# Mutational analysis of a nanobody designed against DegU

Target, the transcriptional regulatory protein DegU: MTTVLIEDYALLRVAIQHVLERVRNAEDILAISPAHLLNMPGSINRPVELLVVGCSGVAEPDIGLLSQAMALFMPRLVLALYSVLDQSVMAACARAGVAGYLPKASSPDALAAAVSLVLAGGECYPQPAARLLGASQNPVQELRELTQRQEEILQLLVQGKTMREIGQHVGISVATVKSHARTLYWKLNARNQAEAAYIAVQMGLVRGSGKPGDST

Starting nanobody, numbered sequentially along its chain: QVQLQESGGGLVQAGGSLRLSCAASGRTDSTTSMGWFRQAPGKEREFVAAINLAFEVTYDADSVKGRFAISRDNAKNTVYLQMNSLKPEDTAVYYCAAISGSRWVPIPSDYDYWGQGTQVTVSS

Predicted starting complex, target first:
């Protein structure tokens, strides 16, 4: 299982590669520059699970880079990183089924969490402040506090544990785990488990996982 | 939510050509990719070709590279598979499939919607 990283700046490429190695453990990471991509032969002879592309913030070159990389590597999942958010690049990513669009300036923990989320089938796109604020109540001034049990469940969800595994770990039924999870999603203004995990890491409520995510 | 209808299958002599069509209907606005798979009797379903609808990037399986071409009609929710230089081993039921959401070809389990299939038979 191969991860491909395309990033123009050498120091950043090394740093992102290090984060990817924490998440992927399998160490099958090909880290290259956009210039190297342009000079590669027409196809590679191995399956690519995840393609991570560092975008410049200039729409036409970024879309071209994404298209070329997707054609060459035929990746199952794509994650785009930006220096400067560009609304047109973000929209093109969403239409193309790219799983996420997040800043290159993300902390290592936030990037690791985003990669884990994407591997688990989730999406990570910049959310308008209104969505984080847009529960029917005043969530910014009084973010609904998680109970200790809900924090415990949230941490396990971010680690990629299934509801059954969480129930075994915490010593409660799967039905009870699901009930806690629904309340937890409501408190985080999340629509599902993958979104809740992403929000949790973005807001600093939990530490991102260094482990590959479990299927959920 | 999305319904897929294949057409264009049939019997053809080796070396001949066929063009398959797949029309998508229903809630197609979230569909990101479409593709073709095939299944010969007693074998597992295998990937043939796929297209990402937004970027129009195409993939072909090695077994059909240079002989088959996937394309789409920009004005329609229709994807085509042009099959040239057909061989008896291309005989199979061909299925159209579609992905909604953030996945990107070529694993069968990633496809959310499937057509009923169209038979292609290549005689020697």
């Amino acid at each position: 299982m191969t991860t491909v990283l395309i990033e123009d700046y050498a120091l950043l490429r090394v740093a992102i590669q290090h984060v990817l190695e924490r998440v992927r453990n399998a160490e099958d990471i090909l880290a290259i520059s956009p210039a190297h991509l342009l000079n590669m032969p027409g196809s590679i002879n191995r399956p690519v699970e995840l393609l991570v592309v560092g975008c410049s913030g200039v729409a036409e070159p970024d879309i071209g880079l994404l298209s070329q990389a997707m054609a060459l590597f035929m990746p199952r999942l794509v994650l785009a990183l930006y220096s400067v958010l560009d609304q047109s690049v973000m929209a093109a990513c969403a239409r193309a089924g790219v799983a996420g669009y997040l800043p290159k300036a993300s902390s290592p923990d936030a990037l690791a969490a985003a990669v884990s989320l994407v591997l688990a089938g989730g999406e990570c796109y910049p959310q308008p402040a209104a969505r984080l604020l847009g529960a029917s109540q005043n969530p910014v001034q009084e973010l609904r506090e998680l109970t200790q049990r809900q924090e415990e469940i949230l941490q396990l969800l971010v680690q990629g544990k299934t509801m059954r595994e969480i129930g075994q770990h915490v010593g409660i039924s799967v039905a009870t785990v699901k009930s806690h999870a629904r309340t937890l999603y409501w408190k985080l203004n999340a629509r599902n488990q993958a979104e809740a995990a992403y929000i949790a890491v973005q807001m600093g409520l939990v530490r991102g996982s260094g482990k590959p995510g479990d299927s959920t | 939510q999305v319904q897929l209808q294949e057409s264009g299958g049939g019997l053809v002599q080796a070396g001949g050509s066929l063009r398959l069509s797949c029309a998508a209907s229903g809630r197609t606005d979230s569909t990101t990719s479409m593709g073709w798979f095939r299944q010969a009797p007693g074998k597992e379903r295998e990937f043939v070709a796929a297209i990402n609808l937004a970027f129009e990037v195409t993939y072909d399986a090695d077994s059909v590279k240079g002989r088959f071409a996937i394309s789409r009609d920009n004005a329609k929710n229709t994807v085509y598979l042009q099959m040239n230089s057909l061989k008896p081993e291309d005989t199979a039921v061909y299925y159209c499939a579609a992905i909604s959401g953030s996945r990107w070809v070529p694993i069968p389990s990633d496809y959310d919607y499937w057509g009923q299939g169209t038979q292609v038979t290549v005689s020697s």

All structures and binding outcomes were computed predictions, and none came from measurement.

## Phenylalanine 55 to glycine

Mutating phenylalanine 55 to glycine in the nanobody's CDR2 sharply lowered predicted affinity. Phe55 had rested against a largely hydrophobic helical patch of DegU formed by Ile63, Leu66, Ser67, Met70, Ala92 and Ala96. Glycine left no side chain to cover this surface, which probably explained why the variant could not be placed reliably on the target. The starting design remained the baseline.

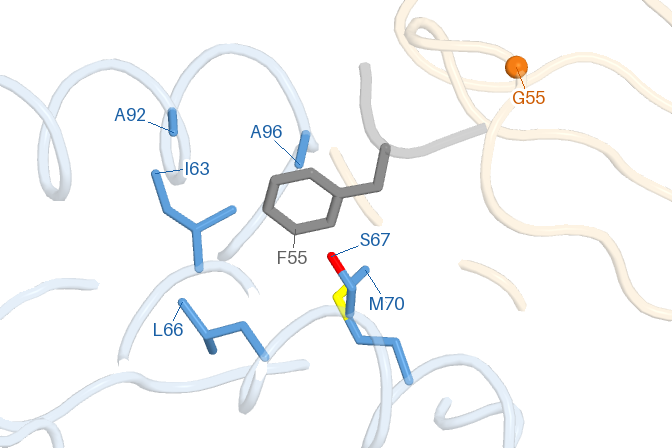
Phenylalanine 55 to glycine, overlaid on the baseline pose, with the old side chain in gray, the new residue in orange and DegU Ile63, Leu66, Ser67, Met70, Ala92 and Ala96 in blue. Here and below, any dashes link polar atoms that lie close in one sampled model; the text counts only contacts that most of the models share.

## Valine 105 to alanine

Predicted affinity rose when CDR3 was mutated from valine 105 to alanine. The valine had only grazed DegU loop residues Met74, Pro75 and Arg76, whereas the alanine packed against Arg76. Removing a branch next to the backbone may have let CDR3 settle more comfortably along this loop. The variant became the baseline.

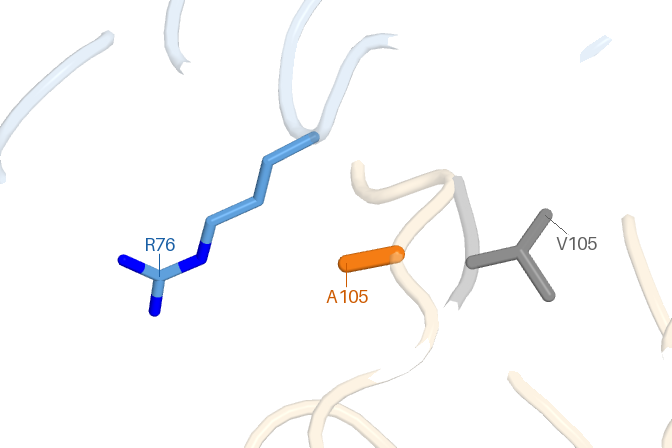
Valine 105 to alanine, beside DegU Arg76.

## Serine 102 to proline

Changing serine 102 to proline in CDR3 left predicted affinity about the same. Both residues lay against DegU Ala99 and Glu123, suggesting that the site could accommodate proline's rigid ring without the serine hydroxyl. The baseline kept Ser102.

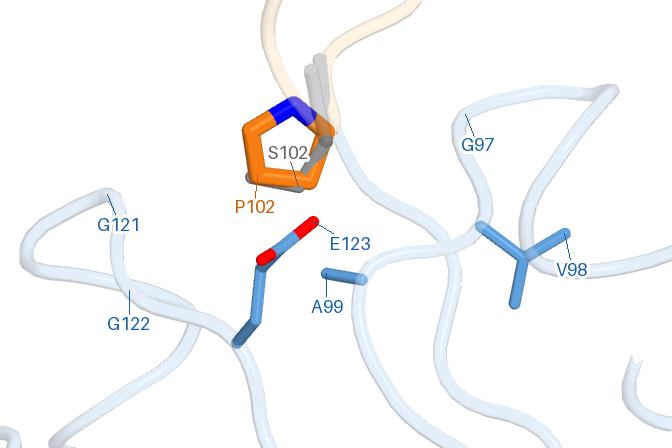
Serine 102 to proline, with DegU Gly97 to Ala99 and Gly121 to Glu123.

## Aspartate 112 to glutamate

The CDR3 mutation of aspartate 112 to glutamate had no appreciable effect on predicted binding. Neither residue made a persistent contact with DegU, so lengthening the side chain while keeping its charge apparently offered nothing to the interface. The mutation was not retained.

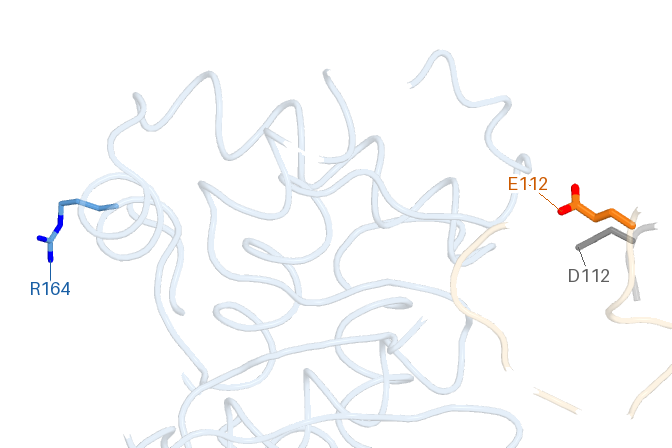
Aspartate 112 to glutamate, shown with DegU Arg164.

## Alanine 105 to tryptophan

Predicted affinity held steady on mutating alanine 105 to tryptophan. Alanine had packed against DegU Arg76, and the much larger indole also reached Pro47, Met74 and Pro75. The contacts did not explain why this broader coverage brought no gain, but the tolerance of tryptophan argued against size alone as the drawback of the original valine. Ala105 stayed in the baseline.

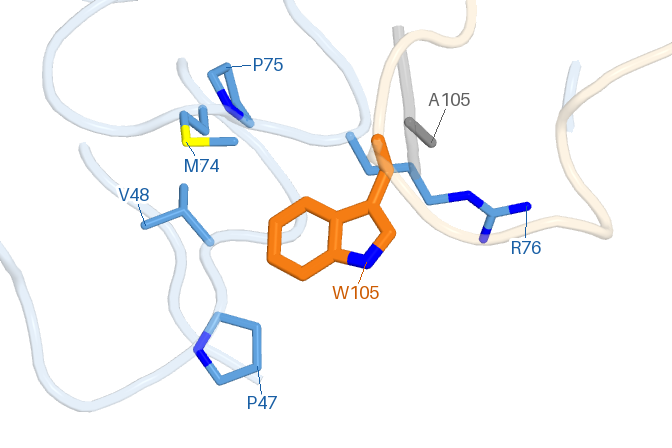
Alanine 105 to tryptophan, with DegU Pro47, Val48, Met74, Pro75 and Arg76.

## Arginine 103 to lysine

Mutating arginine 103 to lysine in CDR3 was predicted neither to strengthen nor to weaken binding. The arginine had packed against DegU Leu77 while sitting near the target's positively charged Arg76. Lysine gave up the Leu77 contact at no evident cost and, being positive too, presumably left any repulsion unrelieved. The baseline was unchanged.

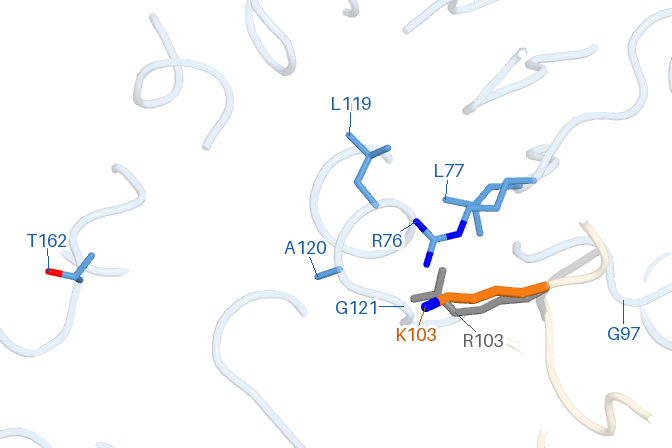
Arginine 103 to lysine, with DegU residues including Arg76, Leu77 and Gly97.

## Isoleucine 107 to leucine

A variant changing isoleucine 107 to leucine in CDR3 roughly matched the baseline in predicted affinity. Isoleucine had only brushed DegU Arg76, and leucine kept no consistent contact with the target. Little packing seemed to be at stake in this exchange of isomers, and Ile107 was kept.

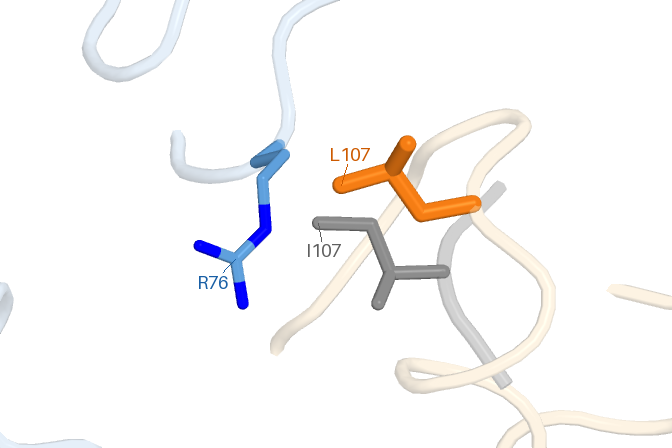
Isoleucine 107 to leucine, shown with DegU Arg76.

## Phenylalanine 55 to proline and isoleucine 107 to phenylalanine

Combining phenylalanine 55 to proline with isoleucine 107 to phenylalanine caused a steep fall in predicted affinity. No dependable model of the complex emerged. In the baseline, Phe55 had covered the DegU helical patch around Leu66 and Met70, while Ile107 had made only marginal contact with the target's Arg76. Together with the glycine result, this made position 55 the likelier cause, although the two effects were not separated. Neither mutation was carried forward.

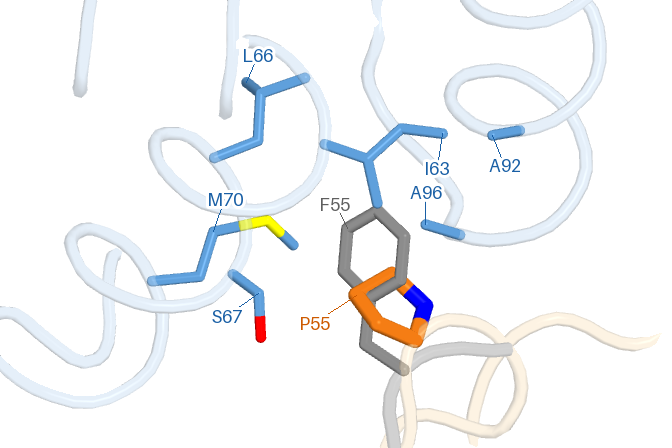
Phenylalanine 55 to proline, overlaid on the baseline pose, with DegU Ile63, Leu66, Ser67, Met70, Ala92 and Ala96.

## Tryptophan 104 to phenylalanine

Mutating tryptophan 104 to phenylalanine in CDR3 was predicted to strengthen binding. Tryptophan had packed against DegU Met70 and Val78 and formed a backbone-to-backbone hydrogen bond with Arg76. Phenylalanine preserved these interactions and also contacted the target's Ala96, Gly97 and Val98. The smaller, wholly nonpolar ring probably fitted this hydrophobic site better than the indole did. This variant, which also carried Ala105, became the baseline.

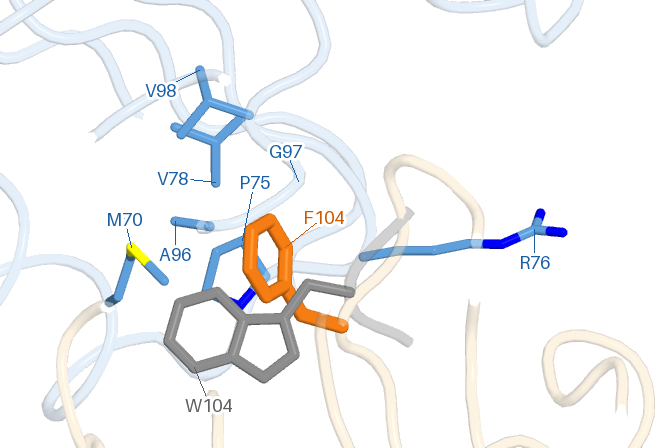
Tryptophan 104 to phenylalanine, with DegU Met70, Pro75, Arg76, Val78, Ala96, Gly97 and Val98.

## Serine 102 to proline and phenylalanine 104 to isoleucine

With serine 102 to proline and phenylalanine 104 to isoleucine introduced together, predicted affinity rose. Pro102 maintained the packing against DegU Ala99 and Glu123 but lost the hydrogen bond that serine had made to Glu123 in this baseline. Ile104 retained contacts with the target's Met70, Val78 and Gly97 and the backbone bond to Arg76, while giving up Ala96 and Val98.

New interactions appeared elsewhere on the nanobody. Tyr59 hydrogen-bonded to the backbone of DegU Met70, Arg103 formed a backbone-to-backbone bond with DegU Gly97, and Asp110 packed against DegU Arg76. A stiffer loop with a more compact hydrophobic side chain may have let the surrounding residues seat better. Pro102 alone had been neutral in an earlier baseline, but Ile104 was not tested alone, so the gain could not be assigned to either. Both entered the baseline.

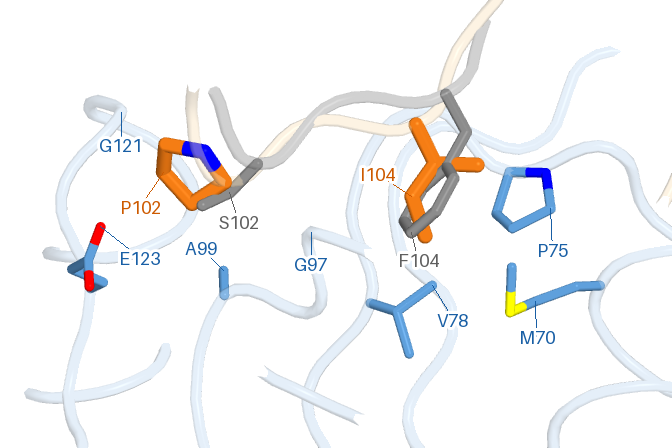
Serine 102 to proline and phenylalanine 104 to isoleucine, with DegU residues including Met70, Val78, Gly97, Ala99 and Glu123.

## Alanine 54 to valine and phenylalanine 55 to serine

The paired CDR2 mutations alanine 54 to valine and phenylalanine 55 to serine were predicted to weaken binding greatly. Ala54 had lain against DegU Arg95 and Ala96, and Phe55 against the target's Ile63, Leu66, Met70, Ala92 and Ala96. The variant's position on DegU was uncertain. A small, polar serine was probably a poor match for the hydrophobic patch, though crowding by valine could not be excluded. The baseline stood.

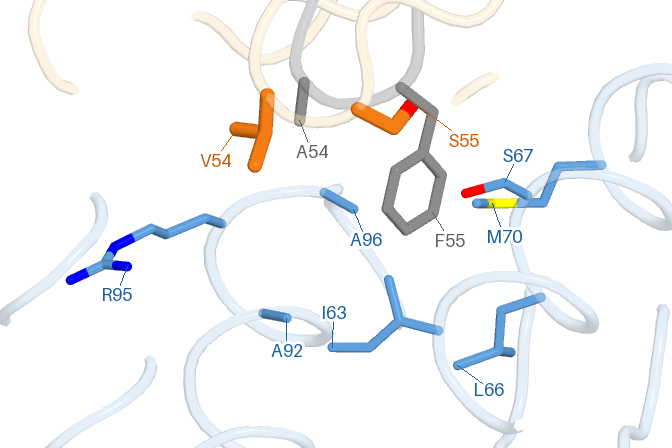
Alanine 54 to valine and phenylalanine 55 to serine, with DegU Ile63, Leu66, Ser67, Met70, Ala92, Arg95 and Ala96.

## Phenylalanine 55 to histidine

Changing phenylalanine 55 to histidine sent predicted affinity far below the baseline. The modelled complex was too uncertain for new contacts to be assigned. Histidine offered a flat aromatic ring, but a smaller and more polar one, suggesting that the DegU surface around Ile63, Leu66 and Met70 called for hydrophobic bulk and not merely a ring. Phe55 was retained.

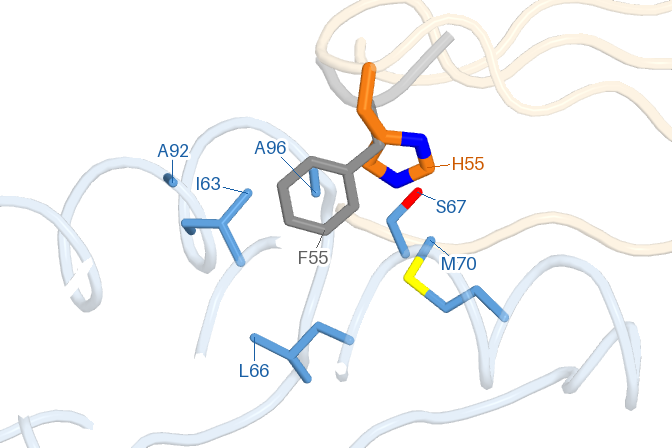
Phenylalanine 55 to histidine, overlaid on the baseline pose, with DegU Ile63, Leu66, Ser67, Met70, Ala92 and Ala96.

## Tyrosine 59 to isoleucine and alanine 105 to glutamate

When tyrosine 59 to isoleucine in CDR2 accompanied alanine 105 to glutamate in CDR3, predicted affinity fell steeply. Tyr59 had packed against DegU Met70 and Met74 and hydrogen-bonded to the Met70 backbone. Ala105 had contacted DegU Arg76 and shared a backbone hydrogen bond with Pro75. The variant yielded no trustworthy binding arrangement. Isoleucine lacked tyrosine's reach and hydroxyl, and glutamate may have been costly to bury even near an arginine, so either or both could have been responsible. Both were discarded.

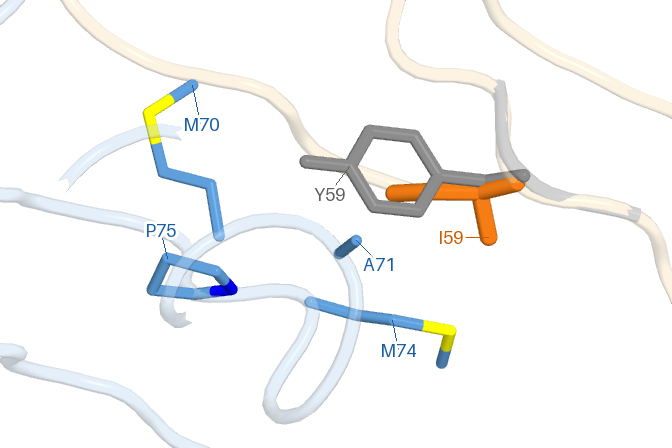
Tyrosine 59 to isoleucine, overlaid on the baseline pose, with DegU Met70, Ala71, Met74 and Pro75.

## Alanine 105 to proline

Mutating alanine 105 to proline was predicted to weaken binding severely. Alanine's backbone hydrogen bond to DegU Pro75 and its packing against Arg76 gave way to glancing contacts with Met74 and Pro75. Proline's lack of an amide hydrogen to donate was a plausible cause. The disruption also spread: nanobody Asn52 lost its packing against DegU Met70, and Tyr59 and Arg103 lost their hydrogen bonds to the target backbone at Met70 and Gly97, respectively. The baseline kept Ala105.

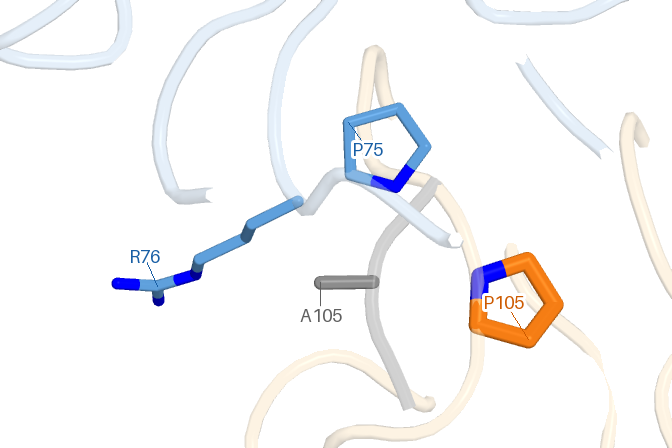
Alanine 105 to proline, beside DegU Pro75 and Arg76.

## Asparagine 52 to serine

The CDR2 mutation of asparagine 52 to serine produced a large fall in predicted affinity. Asparagine had packed against DegU Met70 and Ala96 and hydrogen-bonded to the Ala96 backbone. Serine only skimmed both residues and, although polar, was apparently too short to make that bond. The hydrogen bond from nanobody Tyr59 to the DegU Met70 backbone also disappeared. The mutation was not adopted.

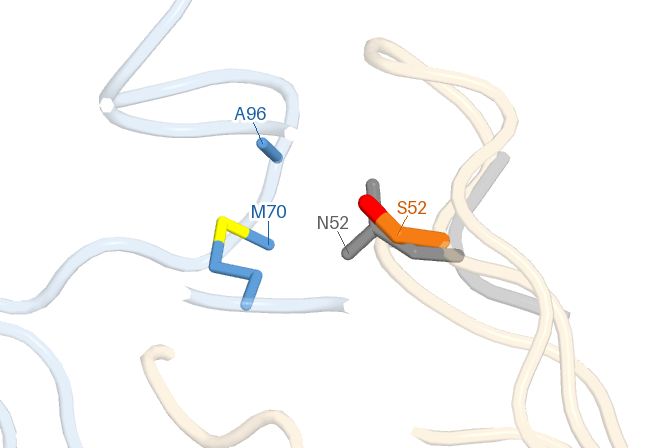
Asparagine 52 to serine, with DegU Met70 and Ala96.

## Combined mutations at positions 102, 104 and 105

The best design carried serine 102 to proline, tryptophan 104 to isoleucine (by way of phenylalanine) and valine 105 to alanine. Its predicted affinity was far above that of the starting nanobody, and its interface was modelled with confidence.

Final sequence: QVQLQESGGGLVQAGGSLRLSCAASGRTDSTTSMGWFRQAPGKEREFVAAINLAFEVTYDADSVKGRFAISRDNAKNTVYLQMNSLKPEDTAVYYCAAISGPRIAPIPSDYDYWGQGTQVTVSS

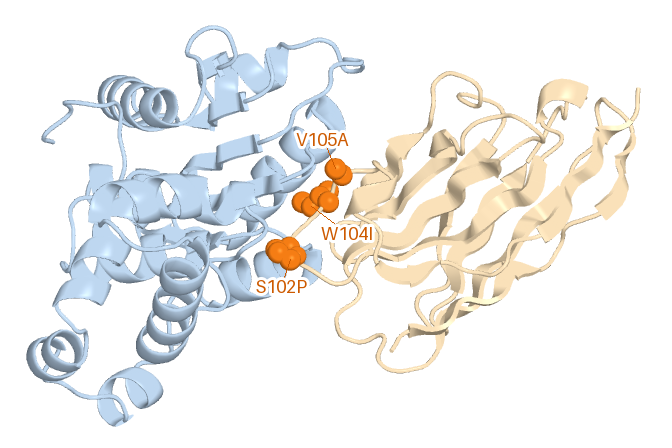
The whole final complex, with DegU in pale blue, the nanobody in pale orange and the side chains that differ from the start as orange spheres.

## What the predictions favored against DegU

In CDR2, the predictions favored a large hydrophobic side chain at position 55, with phenylalanine covering the target's helical patch, and an asparagine at position 52 able to reach the backbone of DegU Ala96. Nanobody Tyr59 added packing and a hydrogen bond at DegU Met70, although its contribution was not isolated.

In CDR3, they favored a hydrophobic residue smaller than tryptophan at position 104, facing DegU Met70 and Val78, with isoleucine alongside Pro102 faring best. Position 105 appeared to suit a residue with a free backbone amide and no beta branch, and alanine was sufficient. In the final model, nanobody residues 103 to 105 made backbone hydrogen bonds with DegU Gly97, Arg76 and Pro75, and nanobody Asp110 formed a salt bridge with Arg76.

Conservative exchanges at nanobody positions 103, 107 and 112 brought no predicted benefit. The changes to avoid were small or polar residues at position 55, shortening Asn52 to serine, proline at position 105, and the pairing of Ile59 with Glu105.